# Predicted Effects of Interface Changes in an Antibody Fv Against a Bacterial Plasmid Stabilization Protein

The target was plasmid stabilization protein, from Bacteria.

Target sequence: MKIEIRSSLLKDIKKIQKAQKLRLEEVYLSLKECEEIAQIPNIKKLKGFENFYRIRIGDYRLGLAIEDDMVILLHFLHRKDIYKFFP

Starting antibody Fv, heavy (H:) and light (L:) chains, each numbered sequentially from its first residue: VH: EVQLLESGPELVRLGASVKVSCKASGYTFTHHDMYWVKQSHGKSLEWIGYIFPGNGDTSYNQKFKGKATLTVDKSSSTAFMHLNSLTSEDSAVYYCARDDIELFNNYFEYYWGQGTSVTVSS VL: DIVMTQAAPSVPVTPGESVSISCRSSKSRVYRNRLTNLYWFLQRPGQSPQLLIYRVSNRYSGVPDRFSGSGSGTAFTLRISKVEAEDVGVYYCMQDTHEPDTFGGGTKLDVK

Backbone model:
């Protein structure tokens, strides 16, 4: 899948511990290799939104949007914080 | 420029305690793990543990649990390692180290302090 | 604990020759997409360690291209082509894929 990384995500990860950054990287590589988003474990569509999804990564959430064949990575925050900023 | 400046050499008695400091500069102290590594004379490097100054989370090598305690002072950007109940086996050079990964361009950083010599005497 | 083994404690070399330093891990672990957090450090006499190679084969900024890393699974190699006198020191491999982080025993490069 084609992936775009937004500046909001890059800002989020600057203050996140290395171990969580590495888990995010594993999911990112899996997204690049998959042909369909449904193949990704722990993904959910956000209720009330057309194209917004989140992926559960431990206590963190990866917020993303899907447009045609493009995956747009928007936020990576702790579960207690993500929905203050995402979608 | 990233710098890790450790406290000076320590000569201490058996059974005493010592506190080694590592003052960080050139980066945001609360955004990176601070590691501690022991190097005994004639032996390899041993990982002691780390502390994440942003939230105070620690992880220790089981070998050093009860021996070492890691803390930080965020206002001075300084990490500390406390060693208790010193024996001759604790005589070593102790390094602080800081690593980081820059995601999406596959870039790593790994910086070391100059080392603190701790000598335990009877 | 993952044991990192550098079987050769010392390797003599003449300037201009090439040398390989081996490191083996007691366990194979790769991130889901084949990345291994294996590092090579150089500790010159009287100095702190310095990073040479990260993630098996990536040279750190400013490291000459005569240094290269390779390997997979449990077997890893640091190669130094056209050794220079400044390359003297002890070379350590290290893994941080599994806590505790563990170092190899070191291999001294004895440049003659």
């Amino acid at each position: 899948m084609k992936i775009e990384i937004r500046s909001s995500l890059l800002k989020d990860i600057k203050k996140i511990q290395k171990a969580q950054k590495l888990r995010l990287e594993e999911v990112y590589l899996s997204l690049k290799e998959c042909e369909e988003i449904a193949q990704i474990p722990n993904i959910k569509k956000l209720k009330g939104f057309e194209n917004f999804y989140r992926i559960r990564i431990g206590d963190y959430r990866l917020g993303l949007a899907i447009e045609d064949d493009m995956v747009i990575l928007l936020h990576f925050l702790h579960r207690k914080d993500i929905y203050k900023f995402f979608p | 420029e990233v710098q890790l400046l450790e406290s000076g050499p320590e000569l201490v008695r058996l059974g005493a305690s010592v506190k080694v400091s590592c003052k960080a500069s050139g980066y945001t102290f609360t955004h990176h793990d601070m590691y501690w590594v022991k190097q005994s004379h004639g032996k390899s490097l041993e990982w002691i543990g780390y502390i994440f100054p942003g939230n105070g989370d620690t992880s220790y090598n089981q070998k050093f649990k009860g021996k070492a305690t890691l803390t930080v002072d965020k206002s001075s950007s300084t990490a500390f390692m406390h060693l208790n109940s010193l024996t001759s086996e604790d005589s070593a050079v102790y390094y602080c180290a800081r690593d980081d990964i820059e995601l999406f361009n596959n870039y790593f950083e790994y910086y070391w302090g100059q080392g603190t010599s701790v000598t335990v005497s009877s | 604990d993952i044991v990192m083994t550098q079987a050769a404690p010392s390797v003599p070399v003449t300037p201009g020759e090439s040398v390989s330093i081996s490191c083996r891990s007691s366990k194979s672990r790769v991130y889901r997409n084949r990345l291994t957090n294996l590092y090579w450090f150089l500790q010159r006499p009287g100095q702190s360690p310095q990073l040479l190679i990260y993630r098996v084969s990536n040279r750190y900024s400013g490291v000459p291209d005569r240094f290269s890393g390779s390997g997979s699974g449990t077997a890893f190699t640091l190669r130094i082509s056209k050794v220079e006198a400044e390359d003297v020191g002890v070379y350590y491999c290290m893994q941080d894929t599994h806590e505790p982080d563990t170092f190899g025993g070191g291999t001294k490069l004895d440049v003659k």

All structures and binding effects reported here were computed from models, and none has been tested by experiment.

## 1. H:Asp33Asn/H:Phe52Leu/H:Leu103Met

The first mutant was built on the starting design, which served as the first incumbent. In CDR-H1, H:Asp33 hydrogen-bonded to target Gln17. In CDR-H2, H:Phe52 packed against the same glutamine, and in CDR-H3, H:Leu103 lay against target Lys21 and Glu25. Following H:Asp33Asn/H:Phe52Leu/H:Leu103Met, the binder was predicted to bind the target far less tightly than the incumbent, which was kept. The model gave no reliable placement, so no new contacts could be read. Losing the negative charge at H:33 and the aromatic ring at H:52 may both have contributed, but the changes were not separated.

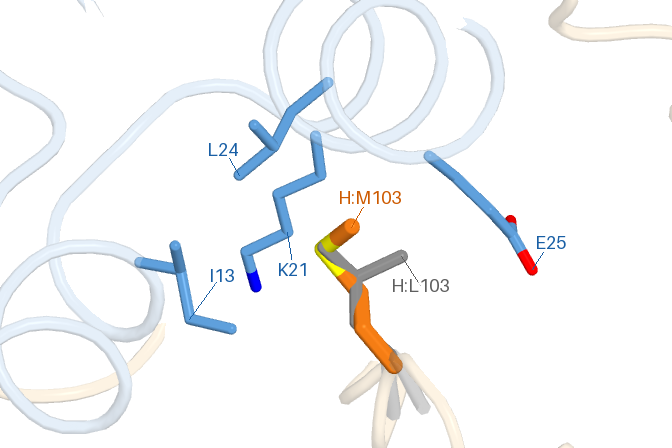
Close-up of H:Leu103Met, with the old side chain in gray, the new one in orange and target residues Ile13, Lys21, Leu24 and Glu25 in blue. Throughout, dashed lines are the polar contacts of just the one model drawn; a bond that most other predictions lack is treated as absent in the text.

## 2. H:Phe52Gly/L:Leu35Phe

This mutant removed the H:Phe52 side chain, which packed against target Gln17, and enlarged L:Leu35 in CDR-L1, which sat against target Glu25 and Leu29. For binding to the target, H:Phe52Gly/L:Leu35Phe was predicted to be severely harmful, and the incumbent stood. The modeled complex was too uncertain to show what replaced the old contacts. Glycine has no side chain with which to cover Gln17, a probable part of the loss, although the larger ring at L:35 could also have been at fault.

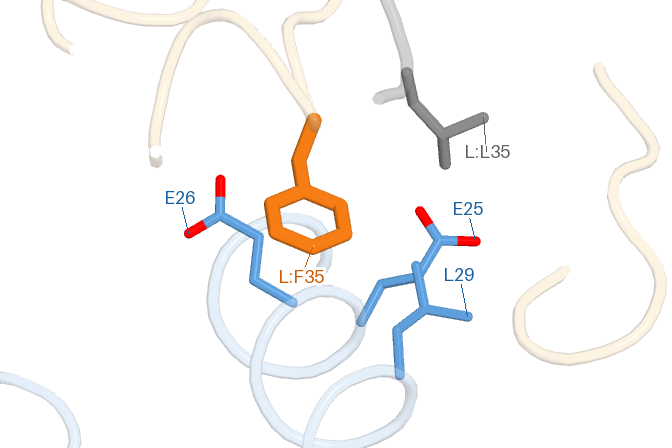
Close-up of L:Leu35Phe with target residues Glu25, Glu26 and Leu29.

## 3. H:Leu103Ala/L:Arg32Tyr/L:Leu35Arg

H:Leu103 packed against target Lys21 and Glu25, and L:Leu35 against target Glu25 and Leu29. Between them in the mutant's set was L:Arg32 of CDR-L1, which formed a salt bridge with target Glu26. There was reason to expect, from the models, that H:Leu103Ala/L:Arg32Tyr/L:Leu35Arg made binding to the target much weaker, and none of the changes was adopted. No dependable set of contacts emerged. The mutant gave up hydrophobic bulk at two positions and a positive charge facing Glu26, any of which might account for the drop.

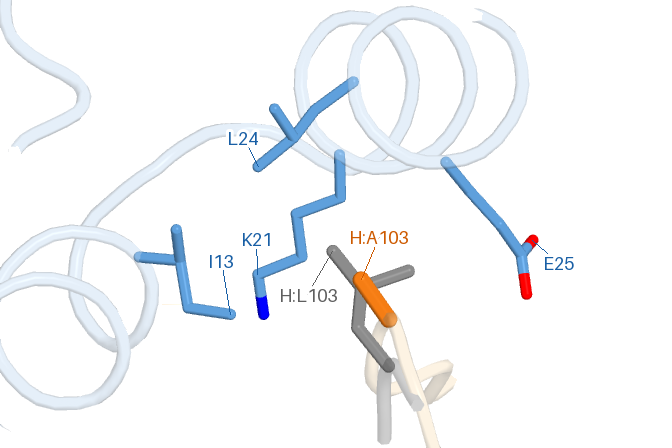
Close-up of H:Leu103Ala with target residues Ile13, Lys21, Leu24 and Glu25.

## 4. H:Asp33Gly/L:Arg55Lys

H:Asp33 again supplied the hydrogen bond to target Gln17, while L:Arg55 in CDR-L2 formed a salt bridge with target Glu25. Following H:Asp33Gly/L:Arg55Lys, the binder was predicted to bind the target much less tightly, so the incumbent was unchanged. The position of the mutant on the target was not resolved with confidence. Glycine cannot replace the side-chain hydrogen bond at H:33, a likely cost. Lysine preserves the positive charge at L:55, so charge loss cannot be blamed there.

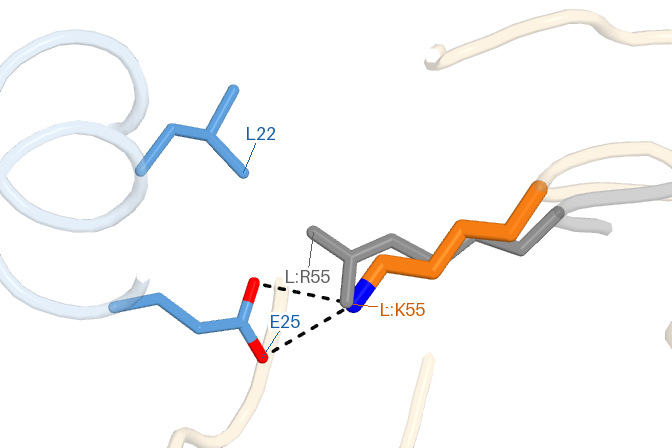
Close-up of L:Arg55Lys with target residues Leu22 and Glu25.

## 5. H:Ile101Leu/H:Leu103Phe/L:Asp96Ser

In CDR-H3, H:Ile101 packed against target Lys18 and H:Leu103 against target Lys21 and Glu25. In CDR-L3, L:Asp96 formed a salt bridge with Lys18 of the target. For binding to the target, H:Ile101Leu/H:Leu103Phe/L:Asp96Ser was predicted to be very harmful, and the incumbent remained in place. The new contacts could not be assigned. Serine is uncharged and could not restore the salt bridge to Lys18, which offers one plausible reason; the separate effects of the two CDR-H3 changes were unknown.

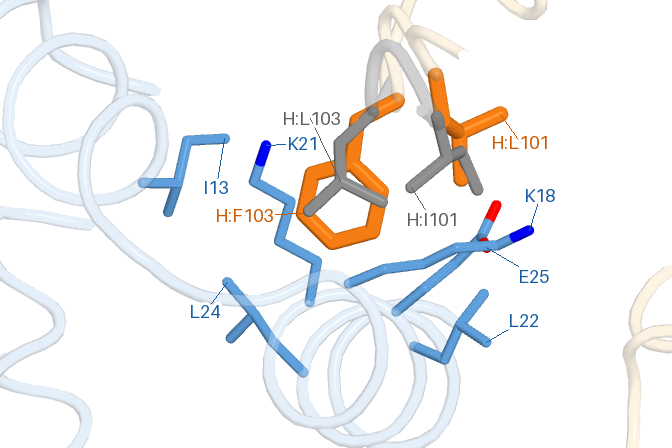
Close-up of H:Leu103Phe and H:Ile101Leu with target residues Ile13, Lys18, Lys21, Leu22, Leu24 and Glu25.

## 6. H:Leu103Phe/L:Arg55Ala/L:Asp96Gln

This mutant again placed phenylalanine at H:103, where leucine touched target Lys21 and Glu25. It also replaced both light-chain salt-bridge partners: L:Arg55, paired with target Glu25, and L:Asp96, paired with target Lys18. There was reason to expect, on the modeled evidence, that the three changes made binding to the target far weaker, and the incumbent was retained. The interface could not be modeled reliably. Alanine and glutamine are both uncharged, so the loss of two salt bridges probably mattered, with H:Leu103Phe a possible further cost.

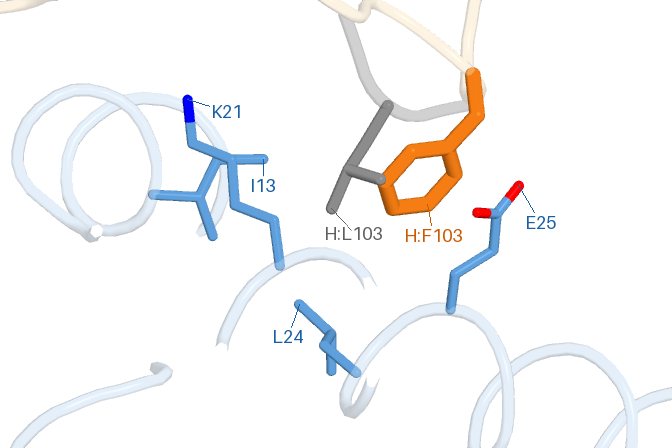
Close-up of H:Leu103Phe with target residues Ile13, Lys21, Leu24 and Glu25.

## 7. H:His31Tyr/L:Asn33Phe

H:His31 in CDR-H1 packed against target Lys15, whereas L:Asn33 in CDR-L1 had no lasting contact with the target. Following H:His31Tyr/L:Asn33Phe, the binder was predicted to bind the target more tightly, and both changes were carried into the new incumbent. H:Tyr31 stayed against Lys15, and L:Phe33 now packed against target Glu26. The added contact from the larger L:33 side chain may explain the gain, although the share due to each change was not isolated.

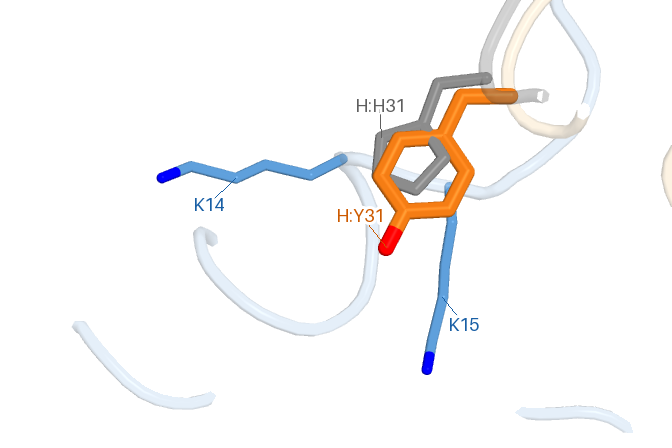
Close-up of H:His31Tyr with target residues Lys14 and Lys15.

## 8. H:Phe52Leu/H:Phe104Tyr

H:Phe52 covered target Gln17. H:Phe104, in CDR-H3, was surrounded by target Ile5, Leu9, Leu10, Ile13 and Tyr28. For binding to the target, H:Phe52Leu/H:Phe104Tyr was predicted to be strongly harmful, and the incumbent was kept. No trustworthy arrangement of the mutant was obtained. Tyrosine brings a polar hydroxyl to a largely hydrophobic site, which may have been unfavorable, but H:Phe52Leu accompanied it and could have contributed as well.

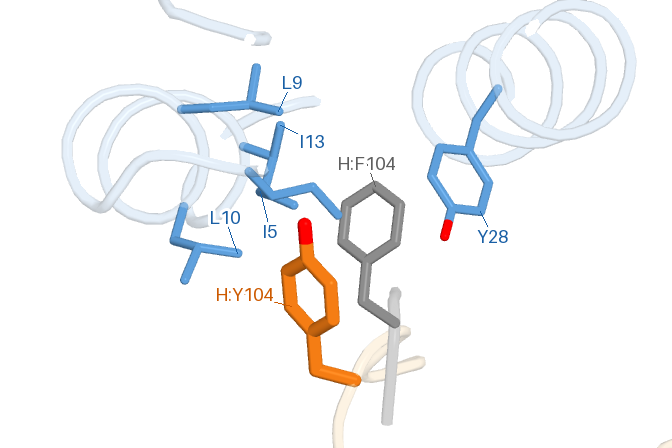
Close-up of H:Phe104Tyr, the mutant laid onto the earlier design's pose, with target residues Ile5, Leu9, Leu10, Ile13 and Tyr28.

## 9. H:Asp33Glu/H:Leu103Ile

In the incumbent, H:Asp33 both hydrogen-bonded to and packed against target Gln17, and H:Leu103 packed against target Ile13, Lys21, Leu24 and Glu25. There was reason to expect, from the models, that H:Asp33Glu/H:Leu103Ile made binding to the target much stronger, and both changes joined the incumbent. H:Glu33 packed against Gln17 and Lys18 and hydrogen-bonded to the backbone of Lys18. H:Ile103 kept all its target contacts but Ile13, and H:Asn55 gained a hydrogen bond to Gln17. The longer acidic side chain probably helped by reaching Lys18, though the H:103 change could have shared in the gain.

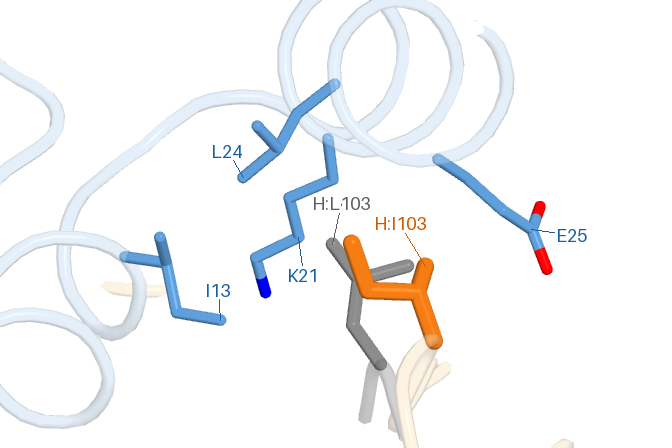
Close-up of H:Leu103Ile with target residues Ile13, Lys21, Leu24 and Glu25.

## 10. H:Glu33Asp/H:Asp57Gly

This mutant shortened H:Glu33, which touched target Gln17 and Lys18 and hydrogen-bonded to the Lys18 backbone. It also removed the side chain of H:Asp57 in CDR-H2, which hydrogen-bonded to target Gln17. Following H:Glu33Asp/H:Asp57Gly, the binder was predicted to bind the target less tightly, and the incumbent was not replaced. H:Asp33 returned to contacting Gln17 alone, H:Gly57 made no steady contact, and H:Asn55 lost its hydrogen bond to Gln17. Fewer polar contacts with the target probably explain the decline.

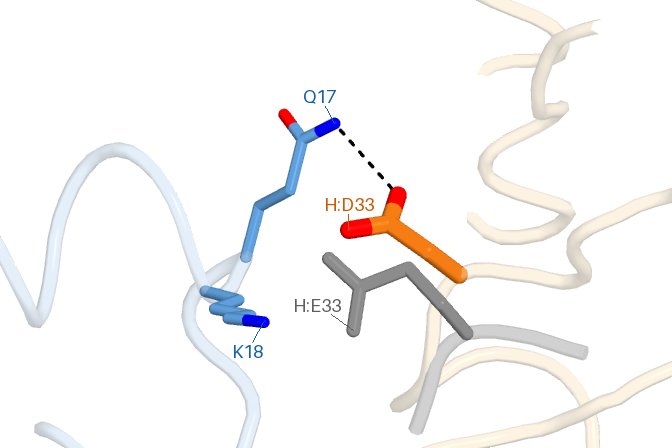
Close-up of H:Glu33Asp with target residues Gln17 and Lys18.

## 11. H:Tyr31Met/L:Tyr31Asp

Two tyrosines at position 31 were replaced. The one in CDR-H1 packed against target Lys14 and Lys15, and the one in CDR-L1 against target Leu22 and Glu26. For binding to the target, H:Tyr31Met/L:Tyr31Asp was predicted to be highly harmful, leaving the incumbent in force. The new interface could not be defined. Aspartate near Glu26 would set two negative charges close together, a possible cause, but the loss of the H:31 aromatic ring was not tested separately.

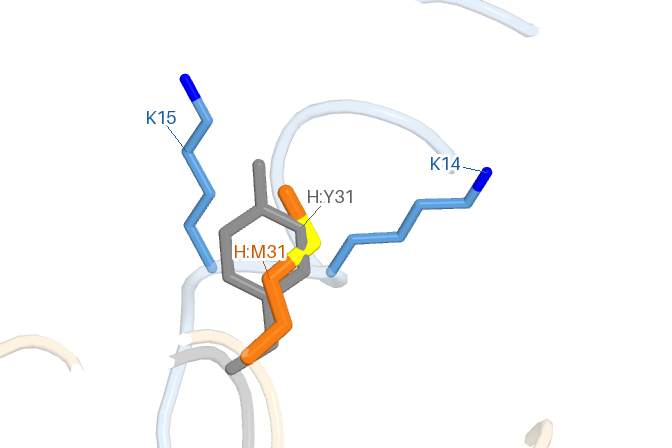
Close-up of H:Tyr31Met with target residues Lys14 and Lys15.

## 12. H:Tyr31Asp/H:Glu33Leu/L:Phe33Ser

H:Tyr31 packed against target Lys14 and Lys15, H:Glu33 engaged Gln17 and Lys18, and L:Phe33 lay against Leu29, Ser30 and Glu33 of the target. There was reason to expect, in the computed comparison, that these three changes made binding to the target much weaker, and the incumbent held. The whole binder shifted. H:Asp31 gained a salt bridge with Lys14, but H:Leu33 touched only Gln17 and L:Ser33 touched nothing steadily. The new salt bridge apparently did not make up for the lost hydrophobic and polar contacts.

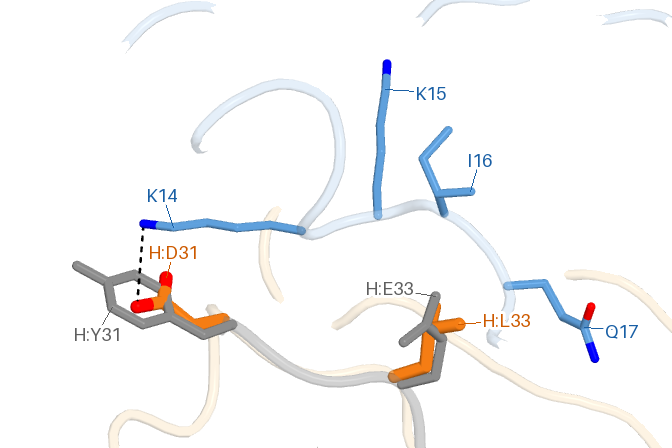
Close-up of H:Glu33Leu and H:Tyr31Asp, the old binder laid onto the new pose, with target residues Lys14, Lys15, Ile16 and Gln17.

## 13. H:Tyr35Trp/H:Asp57Ser

H:Tyr35, in CDR-H1, had only marginal contact with target Lys18, while H:Asp57 hydrogen-bonded to target Gln17. Following H:Tyr35Trp/H:Asp57Ser, the binder was predicted to bind the target far less tightly, and the incumbent was retained. H:Ser57 preserved the hydrogen bond to Gln17, but H:Trp35 lost its slight contact and H:Asn55 lost its own hydrogen bond to Gln17. These modest differences do not account for so large a drop.

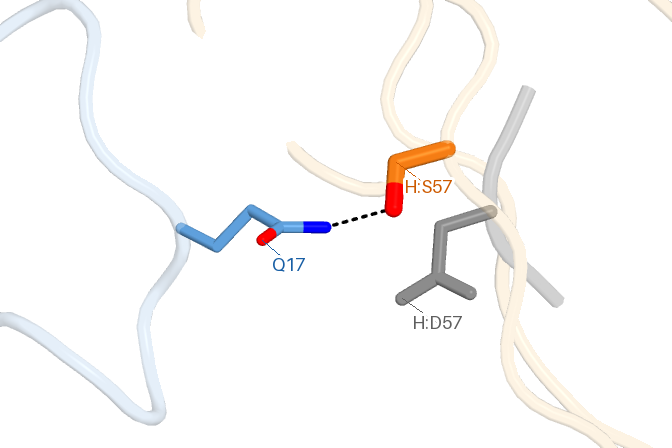
Close-up of H:Asp57Ser with target residue Gln17.

## 14. H:Phe52His/H:Asp57Thr

Both changes were in CDR-H2 and both old residues contacted target Gln17, H:Phe52 by packing and H:Asp57 through a hydrogen bond. For binding to the target, H:Phe52His/H:Asp57Thr was predicted to be severely harmful, so neither change was kept. H:His52 moved its contact to target Lys15, H:Thr57 packed against Gln17 without hydrogen-bonding to it, and H:Asn55 also lost its hydrogen bond there. Histidine is smaller and more polar than phenylalanine, which may have made it a poorer cover for Gln17.

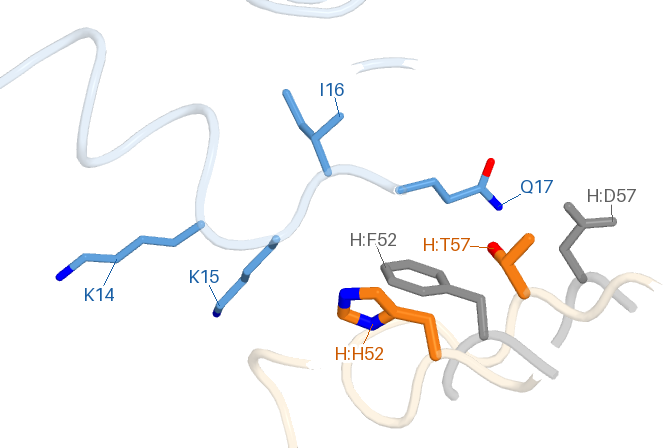
Close-up of H:Phe52His and H:Asp57Thr with target residues Lys14, Lys15, Ile16 and Gln17.

## 15. H:Tyr50Asn/H:Asp57Lys

H:Tyr50 in CDR-H2 only grazed target Gln17, to which H:Asp57 was hydrogen-bonded. There was reason to expect, as modeled, that H:Tyr50Asn/H:Asp57Lys made binding to the target far weaker, and the incumbent was unchanged. H:Asn50 made no steady contact, H:Lys57 had only a faint one with Gln17, and the hydrogen bond from H:Asn55 was gone. A positive charge may also have been unwelcome near a target surface rich in lysine.

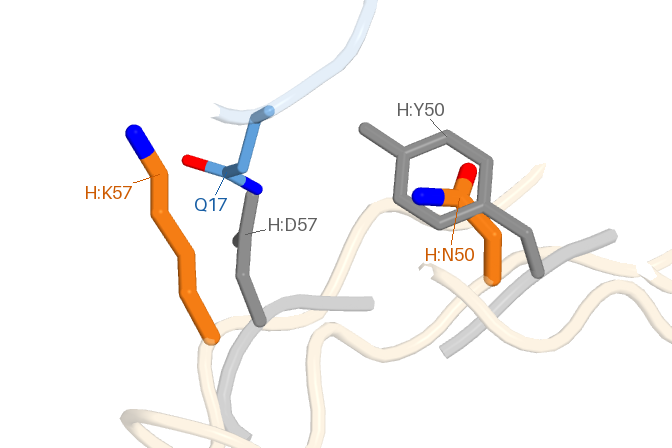
Close-up of H:Asp57Lys and H:Tyr50Asn with target residue Gln17.

## 16. H:His32Asn/H:Asp57Asn/L:Arg29Leu

Of the three residues changed, only H:Asp57 had a steady target contact, its hydrogen bond to Gln17. H:His32 in CDR-H1 and L:Arg29 in CDR-L1 had none. Following H:His32Asn/H:Asp57Asn/L:Arg29Leu, the binder was predicted to bind the target more tightly, and all three changes entered the incumbent. H:Asn57 kept the hydrogen bond, H:Phe52 reached target Ile16, and H:Ile101 packed against Lys21 and Leu22. In exchange, L:Tyr31 lost Leu22 and Glu26, and L:Leu35 lost Leu29. The added heavy-chain hydrophobic contacts may have outweighed these losses.

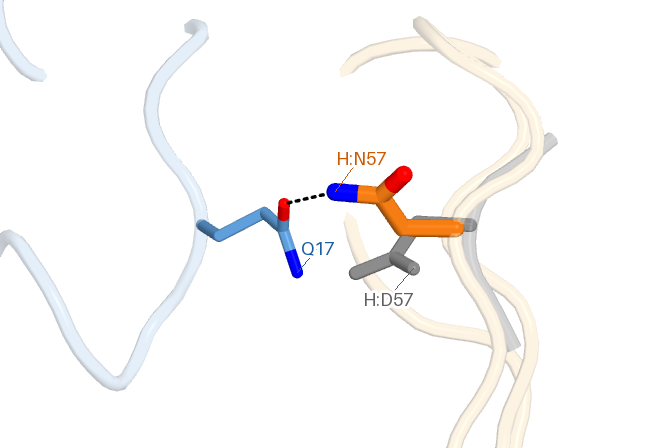
Close-up of H:Asp57Asn with target residue Gln17.

## 17. H:Asn57Gln/L:Arg55His

H:Asn57 hydrogen-bonded to target Gln17, and L:Arg55 formed its salt bridge with target Glu25. For binding to the target, H:Asn57Gln/L:Arg55His was predicted to be harmful, and the incumbent was kept. H:Gln57 merely brushed Gln17, and L:His55 had no steady contact. Histidine is smaller than arginine and less reliably charged, so the missing salt bridge is a likely contributor, alongside the lost hydrogen bond at H:57.

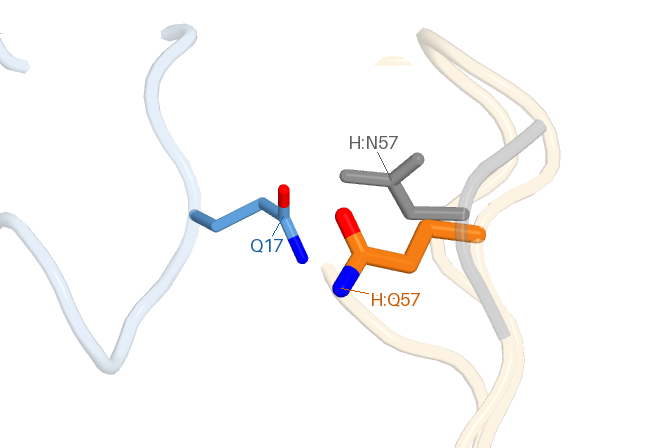
Close-up of H:Asn57Gln with target residue Gln17.

## 18. H:Gly56Asp/L:Tyr31Asn

Neither H:Gly56, in CDR-H2, nor L:Tyr31 had a steady target contact in the incumbent. There was reason to expect, from the predictions, that H:Gly56Asp/L:Tyr31Asn made binding to the target neither stronger nor weaker, and the incumbent was not replaced. H:Asp56 still touched nothing, and L:Asn31 made only slight contact with target Glu26. L:Leu35 regained Glu25 and Leu29 of the target, while H:Ile103 lost Ile13, changes that may have offset each other.

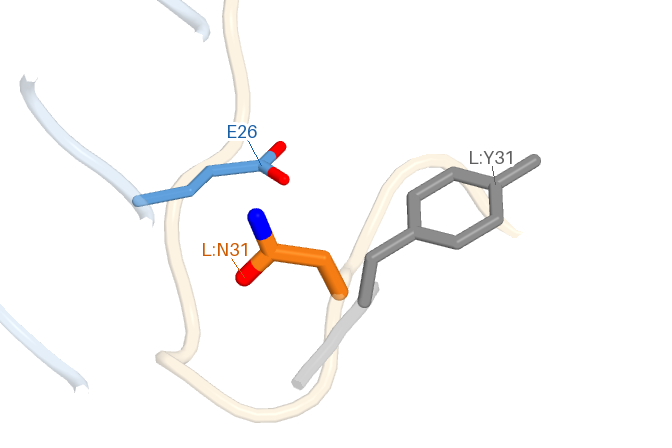
Close-up of L:Tyr31Asn with target residue Glu26.

## Final design

The best design was the mutant adopted with H:His32Asn/H:Asp57Asn/L:Arg29Leu, which also carried H:His31Tyr, H:Asp33Glu, H:Leu103Ile and L:Asn33Phe. It was predicted to bind far more tightly than the starting design.

Final sequence: VH: EVQLLESGPELVRLGASVKVSCKASGYTFTYNEMYWVKQSHGKSLEWIGYIFPGNGNTSYNQKFKGKATLTVDKSSSTAFMHLNSLTSEDSAVYYCARDDIEIFNNYFEYYWGQGTSVTVSS VL: DIVMTQAAPSVPVTPGESVSISCRSSKSLVYRFRLTNLYWFLQRPGQSPQLLIYRVSNRYSGVPDRFSGSGSGTAFTLRISKVEAEDVGVYYCMQDTHEPDTFGGGTKLDVK

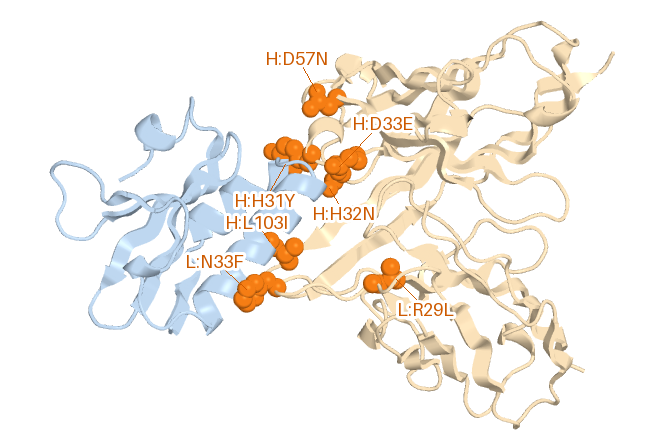
The whole final complex, with the target in pale blue, the binder in pale orange and the side chains that differ from the start as orange spheres.

## What this target wants from a binder

The predictions favor a hydrophobic CDR-H3 flanked by acidic residues. H:Phe104 sits among target Ile5, Leu9, Leu10, Ile13, Leu24 and Tyr28, and tyrosine there appeared only in a losing pair. At H:103, a branched aliphatic side chain is favored: isoleucine was in a winning pair, while methionine, alanine and phenylalanine appeared only in losing mutants. H:Asp99 and H:Asp100, never varied, form salt bridges with target Lys18 and Lys21.

Around target Gln17 and Lys18, the models favor glutamate at H:33, phenylalanine at H:52 and a short hydrogen-bonding side chain at H:57. Asparagine was the best-supported choice at H:57. Serine kept the hydrogen bond but lost alongside H:Tyr35Trp, whereas glycine, threonine, lysine and glutamine lost both the bond and the comparison. Tyrosine is favored at H:31, beside target Lys14 and Lys15.

In the light chain, the predictions favor phenylalanine at L:33, arginine at L:55 facing target Glu25, and aspartate at L:96 facing target Lys18. L:Leu35 is best left alone, and L:31 tolerated asparagine but not, in combination, aspartate.

The features to avoid are lost charge pairs, a shrunken or polar side chain at H:52, and positive charge near the target's lysines. Nearly every change was tested alongside others, so these preferences describe combinations more firmly than single residues.